Scientist: The target is a bacterial AsnC family transcriptional regulator: MATAMVLVTADPGKDRKVAQELKKIKGIEGVCLVSGLYDVVATVRGGSAEDILGTVYDKIRALPGVRGSHTMFCLEV

The starting nanobody, numbered sequentially along its chain: QVQLQESGGGLVQAGGSLRLSCAVSGSVFFIVRRDWYRQAPGKQRELVASLRSLGSTNYADSVKGRFTITRDNAKNTVYLQMNSLKPEDTAVYYCHAEIVLSIRNTDPYSYWGQGTQVTVSS

Modelled complex:
């Protein structure tokens, strides 16, 4: 089981729609609109790091209004 | 070093078939997508087929129903099966991949092969 925080940038005016669509993707937990350099943050879980990257590149980046993303894998403490 | 190597090009008569292969060598962590592009003389390089990491495919309208992209993950190899070839399919075919090299940097980078010539005669 792997976990990542995925930071998302959205096209102007699309941040709320992107956040709503992210909630529909399997493996995505905790979706927040945020301030600063990014627009949305999601916690993503999967069976492996590869599963998470598949979700990021094939599903998250495929959403209308997503300009980019950055994936930070979580190390368990 | 990551390298992409195409093979399987050649001369074929119209209506014939070819299968292109592209092997990825070197240390890779995750292959985001593998694509086939082609470029005819004097034309812009165009996307022919794409295969994403979760298995979805996309094809240019001009090749739908005739070309099929597949993969063998154990060999890190992608294939393009080209059937019912036409003279207008004549081009240099390029393998392309977006690859994440390590878990420490998840930004993907683009890699291109050197190309393989496909020539379809009347």
């Amino acid at each position: 089981m792997a976990t990542a925080m995925v930071l998302v940038t959205a096209d102007p005016g699309k941040d709320r729609k992107v956040a709503q669509e992210l909630k529909k993707i399997k493996g995505i937990e905790g979706v927040c609109l945020v301030s600063g350099l990014y627009d949305v943050v999601a916690t993503v879980r999967g069976g492996s790091a590869e599963d998470i990257l598949g979700t990021v590149y094939d599903k998250i980046r495929a959403l209308p209004g997503v300009r980019g993303s950055h994936t930070m894998f979580c190390l368990e403490v | 070093q990551v390298q992409l190597q195409e093979s399987g090009g050649g001369l074929v008569q119209a209506g014939g078939s070819l299968r292109l292969s592209c092997a990825v060598s070197g240390s890779v962590f995750f292959i985001v997508r593998r694509d086939w592009y082609r470029q005819a003389p004097g034309k812009q390089r165009e996307l022919v087929a794409s295969l994403r990491s979760l298995g979805s495919t996309n094809y240019a309208d001009s090749v739908k129903g005739r070309f099929t992209i597949t993969r063998d993950n154990a060999k890190n190899t992608v294939y393009l099966q080209m059937n019912s070839l036409k003279p207008e399919d004549t081009a240099v075919y390029y393998c392309h991949a977006e690859i994440v090299l390590s878990i420490r940097n998840t930004d993907p980078y683009s890699y291109w092969g050197q190309g393989t010539q496909v020539t379809v005669s009347s």

Colleague: Nothing here is measured; every structure and outcome is a computed prediction.

Scientist: What happens with F29→M/F30→W/S53→K, in the nanobody's CDR1 and CDR2?

Colleague: Predicted binding is greatly reduced, and the mutant has no reliable placement. In the starting design, both phenylalanines rest against the target's helical E50 and L53, while S53 hydrogen-bonds to target D58 through both backbone and side chain. With all three changed together, the blame can't be assigned.

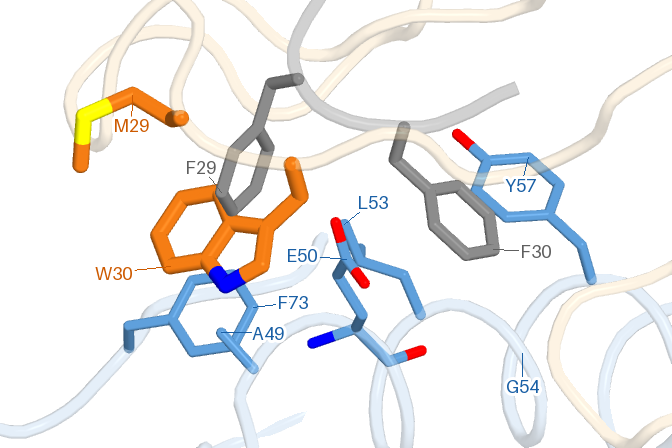
F30→W and F29→M near target E50, L53 and Y57, with old side chains gray, new ones orange and target residues blue. Each close-up shows one of several predicted models, with close polar atoms joined by dashes; a bond that most other predictions lack is treated as absent in the text.

Scientist: And V100→Y, in CDR3?

Colleague: The calculation disfavors it. Valine only grazes target L53, and with tyrosine the model can't settle on a pose. A large aromatic ring may not fit there.

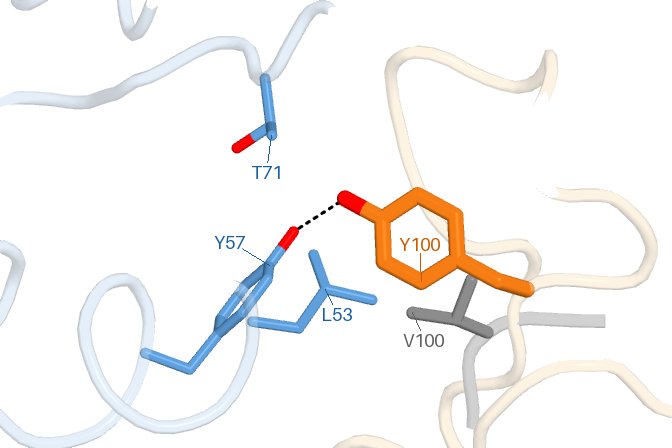
V100→Y beside target L53, Y57 and T71.

Scientist: What about D107→E, further along that loop?

Colleague: Predicted binding is essentially unchanged. Aspartate brushes target Y57 and H70; the longer glutamate brushes Y57 and R61. Exchanging faint contacts while keeping the charge seems to matter little, and the starting design remains the current lead.

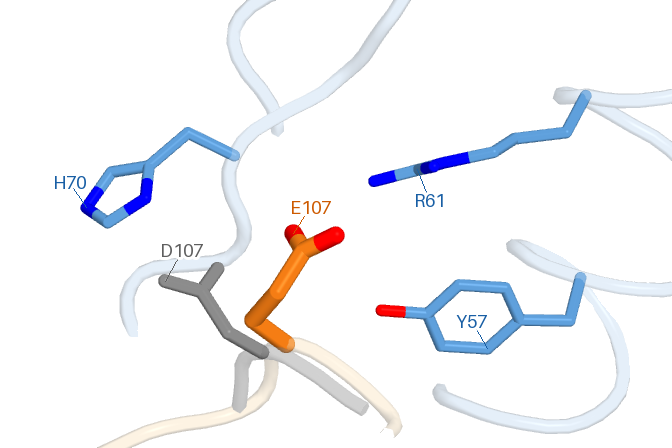
D107→E with target Y57, R61 and H70.

Scientist: How does E98→D fare, at the base of CDR3?

Colleague: The calculation is about neutral on it. Neither acid makes lasting contact with the target. The nanobody's R52 picks up a hydrogen bond to the backbone of target Y57, but with no evident benefit, so E98 stays.

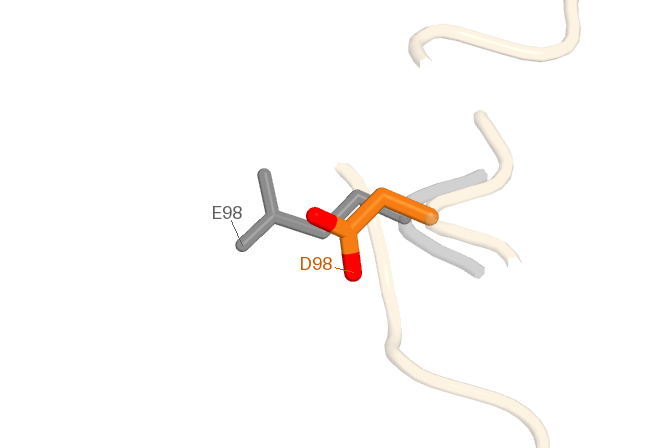
E98→D, with no target residue near enough to draw.

Scientist: What does R52→V do in CDR2?

Colleague: It reduces predicted binding. Arginine lies against target D58, whereas the valine mutant can't be placed with confidence. The cause could be the lost positive charge, or valine's short, branched shape.

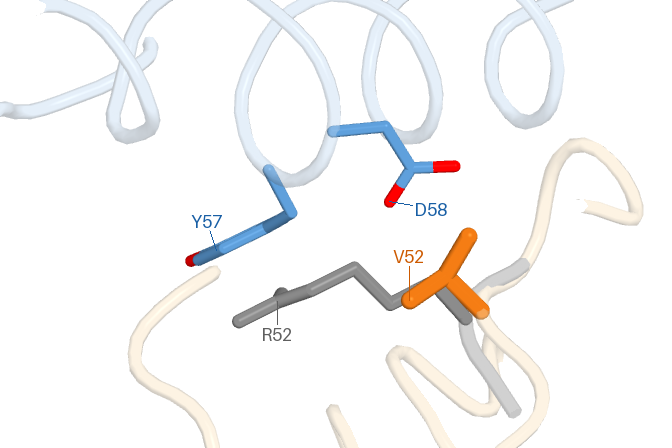
R52→V near target Y57 and D58.

Scientist: And T106→N, in CDR3?

Colleague: Predicted binding is improved, making this the current lead. Threonine's backbone hydrogen-bonds to target Y57, and the residue also bonds to the backbone of T71, in a target strand. Asparagine, another polar side chain, preserves both interactions but gives up threonine's packing against target L53 and F73. Its amide might suit that exposed backbone better, though the contacts alone don't explain the gain.

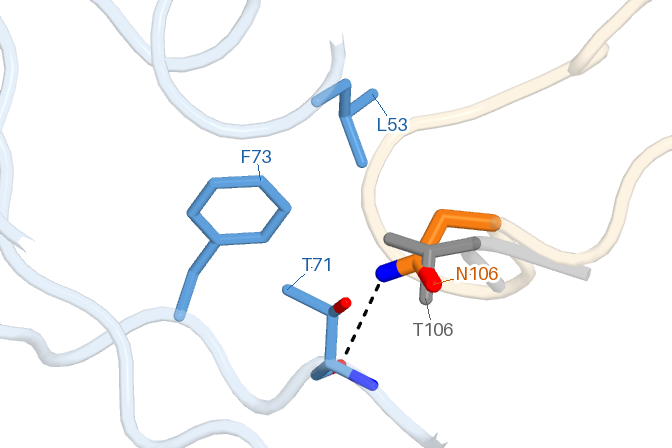
T106→N among target L53, T71 and F73.

Scientist: Keeping N106, what comes of P108→L in the same loop?

Colleague: The calculation strongly disfavors it. Proline sits against the ring of target Y57, and with leucine no dependable complex emerges. Leucine is hydrophobic too, so its greater bulk may be the trouble, or perhaps the loss of proline's rigidity.

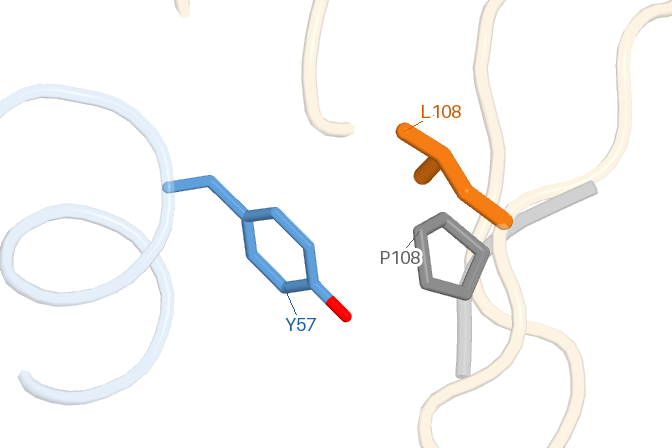
P108→L next to target Y57.

Scientist: What about R52→A/L54→I/P108→K, across CDR2 and CDR3?

Colleague: Predicted binding is sharply reduced, with the pose left uncertain. In the current lead, the nanobody's L54 nestles against target G54, D58 and K59, and its backbone hydrogen-bonds to D58. This mutant reshapes that residue, shortens R52 beside D58, and puts a long, charged side chain where proline meets Y57. Any of these could contribute.

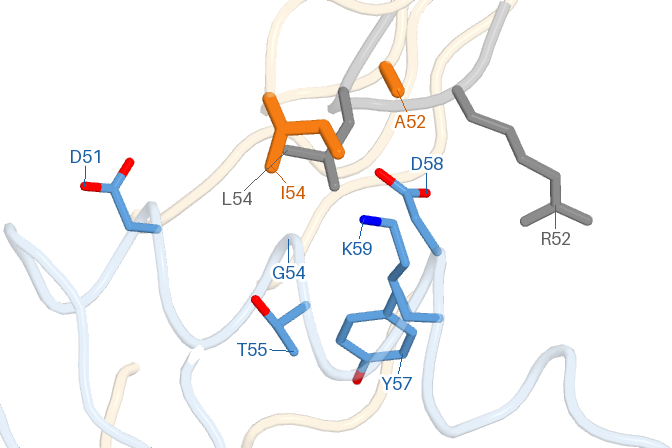
L54→I and R52→A near target G54, Y57, D58 and K59.

Scientist: How about the nanobody's S53→T?

Colleague: It is disfavored, despite adding only a methyl group. Threonine keeps the backbone hydrogen bond to target D58 and now presses against target G54, but serine's side-chain bond to D58 is gone. Glycine lets a partner come very close to a helix, so the extra methyl may crowd that approach.

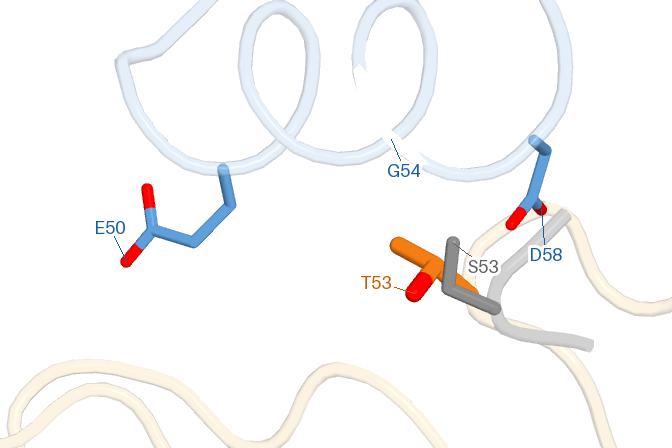
S53→T facing target E50, G54 and D58.

Scientist: And S53→L at the same position?

Colleague: Here predicted binding is heavily reduced. Serine's hydrogen bonds to target D58 give way to a complex the model can't position reliably. Leucine is larger than threonine and fares worse, which suggests limited room.

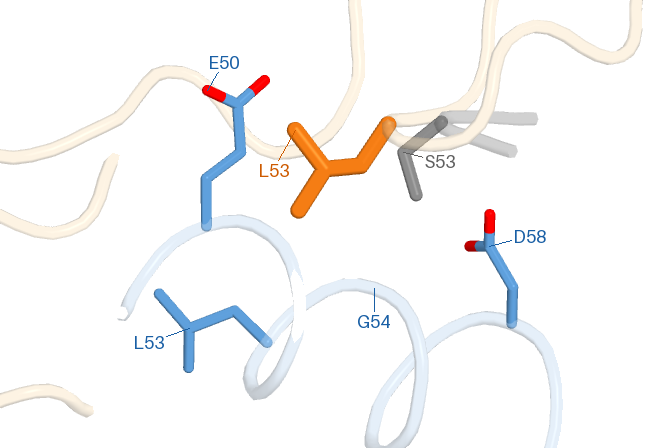
The nanobody's S53→L near target E50, L53, G54 and D58.

Scientist: Back in CDR3, what does V100→A do?

Colleague: It reduces predicted binding. Valine's light touch on target L53 disappears, and the nanobody's F29 also loses its packing against target E50. Since both tyrosine and alanine are disfavored, a medium-sized hydrophobic residue seems to fit best, perhaps by supporting the neighboring loop.

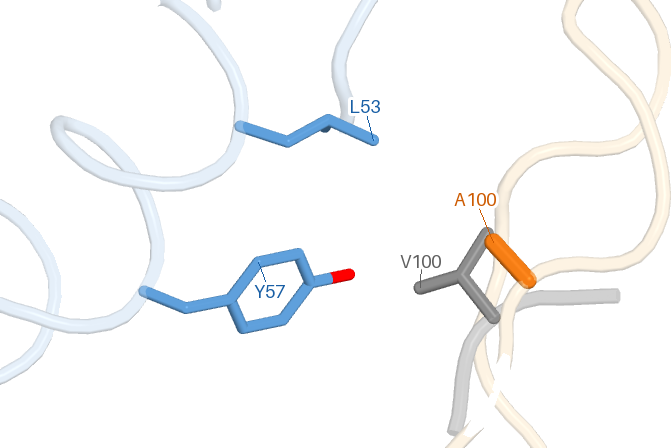
V100→A beside target L53 and Y57.

Scientist: What is the outcome for R52→F?

Colleague: Predicted binding stays about level, so the current lead keeps its arginine. Phenylalanine only skims target D58, where arginine makes fuller contact. Still, an uncharged residue is tolerated, which suggests valine's problem is size or shape more than charge.

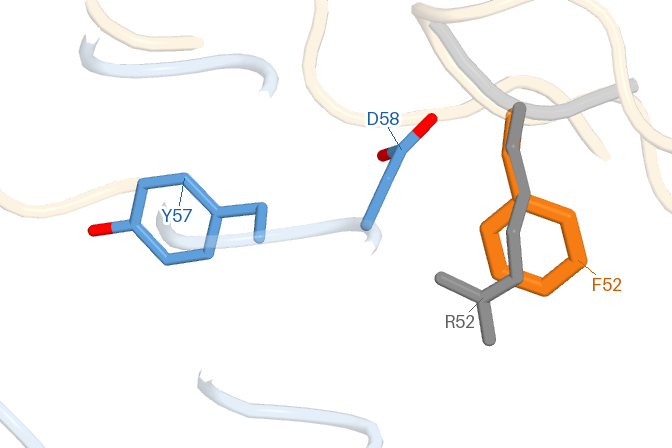
R52→F near target Y57 and D58.

Scientist: What about F29→Y/S53→A/P108→A, with a substitution in each CDR?

Colleague: The calculation favors this mutant, and it becomes the current lead. F29 lies against target A49, E50 and L53; tyrosine keeps the latter two and adds a hydrogen bond to E50, a natural partner for its hydroxyl. A53 gives up serine's side-chain bond to target D58 but retains the backbone one.

A108 still contacts target Y57 and now hydrogen-bonds to it through the backbone, plausibly using the amide hydrogen that proline lacks. The nanobody's N106 also gains packing against target L53. No substitution can be credited alone, but the combination needs neither serine's hydroxyl nor proline's ring.

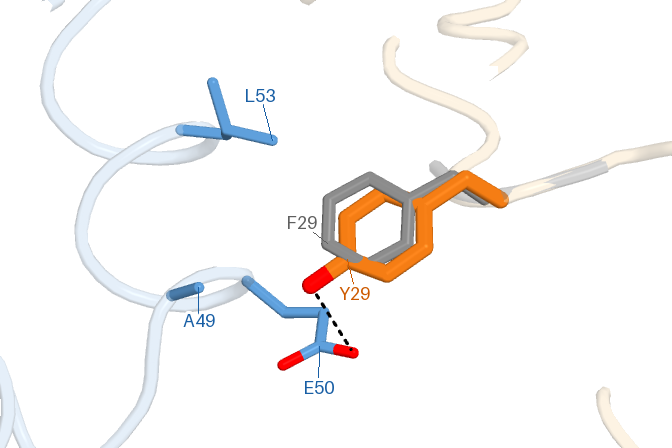
F29→Y with target A49, E50 and L53.

Scientist: From that design, how does A53→R do?

Colleague: Predicted binding is reduced by a wide margin. Arginine might seem suited to the target's acidic E50 and D58, but it only grazes them, and alanine's backbone bond to D58 is lost. The nanobody's F30 and L54 both come away from target G54, and L54 also leaves K59. New packing by R52 against target D58 and V100 against target Y57 doesn't compensate. The long side chain probably pushes the loops off the helix.

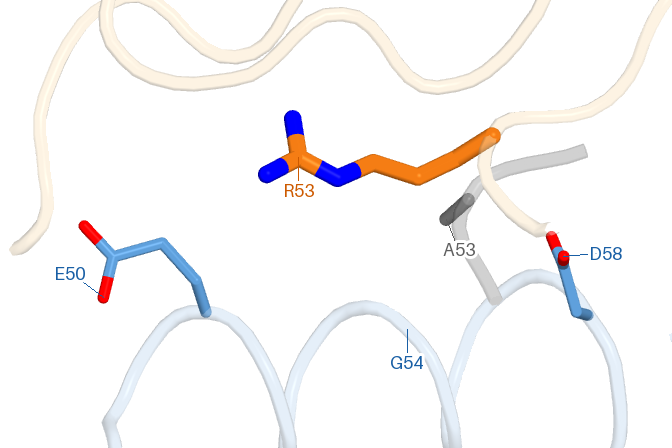
A53→R facing target E50, G54 and D58.

Scientist: And F30→L/R52→G/A108→Y, again across the three CDRs?

Colleague: That is strongly disfavored, and no trustworthy pose comes out. In the current lead, F30 covers target E50, L53 and G54, while R52 forms a salt bridge with target D58 and a hydrogen bond to the backbone of Y57. The mutant shrinks the first, removes the second's side chain, and puts a bulky ring where A108 meets Y57. Their separate effects can't be untangled.

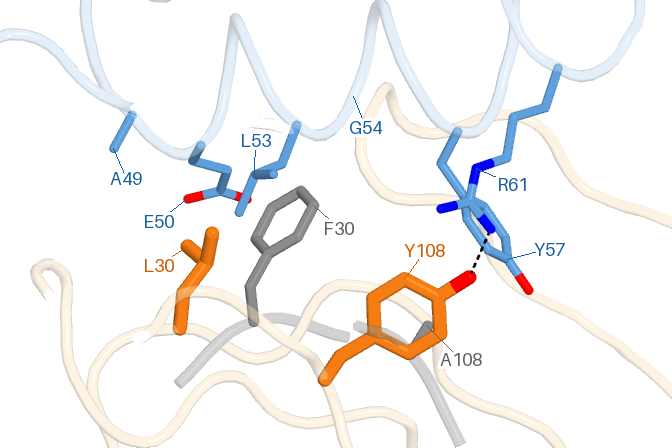
F30→L and A108→Y near target E50, L53, G54 and Y57.

Scientist: What happens with A53→N?

Colleague: Predicted binding is reduced. Alanine's backbone bond to target D58 is replaced by glancing contacts with E50, G54 and D58. The nanobody's F30 leaves target G54, and R52 loses its bond to the Y57 backbone, though it gains packing against D58. Polar or hydrophobic, everything tried here that is larger than serine does poorly, which points to size as the constraint.

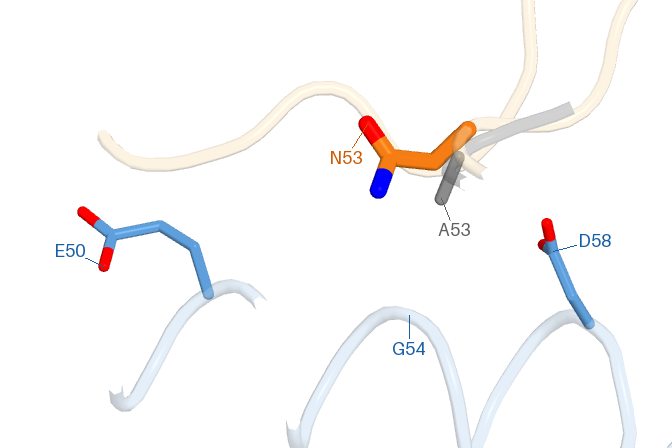
A53→N near target E50, G54 and D58.

Scientist: And L54→R, next door in CDR2?

Colleague: The calculation disfavors it. Arginine stays against target G54, forms a salt bridge with D51, and hydrogen-bonds to T55 and the D51 backbone. But leucine's contacts with target D58 and K59 vanish, along with the backbone bonds from both position 54 and A53 to D58. F30 also loses target G54, and R52 its bond to Y57. The new polar contacts apparently can't make up for unseating CDR2.

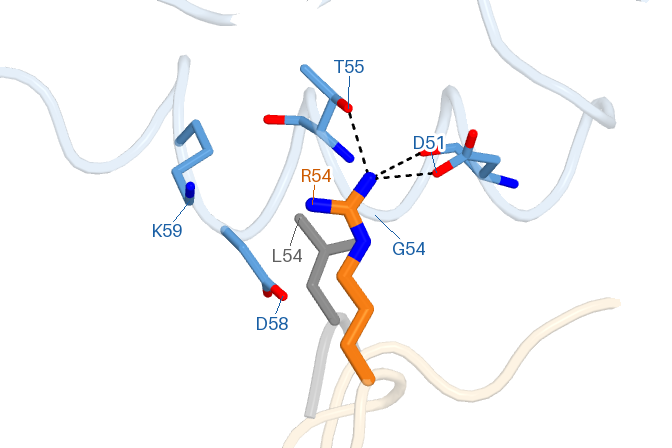
L54→R along target D51, G54, T55, D58 and K59.

Scientist: What does R52→L do?

Colleague: It improves predicted binding, and this mutant takes over as the current lead. Leucine simply rests against target D58, giving up arginine's salt bridge there and its hydrogen bond to the Y57 backbone. F30 also loses contact with target G54, so the contacts don't account for the gain. One possibility is that leucine, like phenylalanine, reaches far enough to fill space that valine can't, while costing less than arginine to pull out of water.

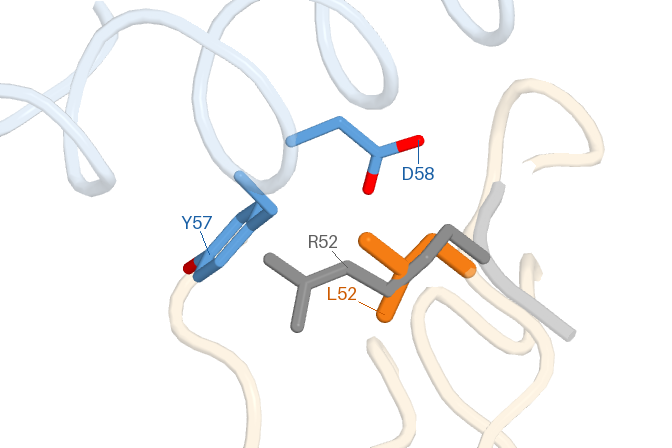
R52→L beside target Y57 and D58.

Scientist: Which design comes out best overall?

Colleague: That one, carrying F29→Y/R52→L/S53→A/T106→N/P108→A. Its predicted binding is greatly improved over the start, although confidence in the modelled interface is only moderate.

Its sequence is: QVQLQESGGGLVQAGGSLRLSCAVSGSVYFIVRRDWYRQAPGKQRELVASLLALGSTNYADSVKGRFTITRDNAKNTVYLQMNSLKPEDTAVYYCHAEIVLSIRNNDAYSYWGQGTQVTVSS

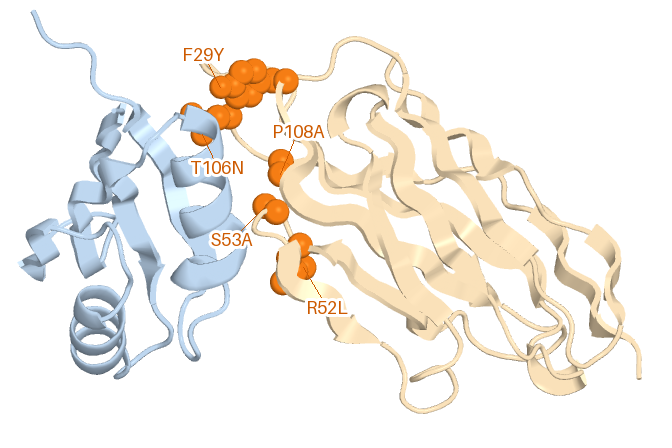
The whole final complex, with the target pale blue, the nanobody pale orange and side chains that differ from the start as orange spheres.

Scientist: So what does this target want from a binder?

Colleague: The predictions favor a close fit along the target's helical stretch from A49 to K59 and the nearby strand residues T71 and F73. In CDR1, aromatic Y29 and F30 cover target E50 and L53, with tyrosine hydrogen-bonding to E50, while V32 meets Y57. In CDR2, the preference is for leucine at 52, a tiny residue at 53 and leucine at 54, with the backbones of the latter two bonding to target D58.

In CDR3, medium-sized hydrophobic V100 contacts target L53, and I103 contacts A49 and F73. Polar N106 bonds to target Y57 and the T71 backbone, and a compact residue at 108 sits against Y57. The conservative swaps at 98 and 107 make little difference.

The calculation argues against bulk at nanobody positions 53 and 108, against much larger or smaller residues at 100, and against short side chains at 52. It also gives no reason to chase the target's acidic residues with arginine, especially at the expense of the backbone bonds to D58.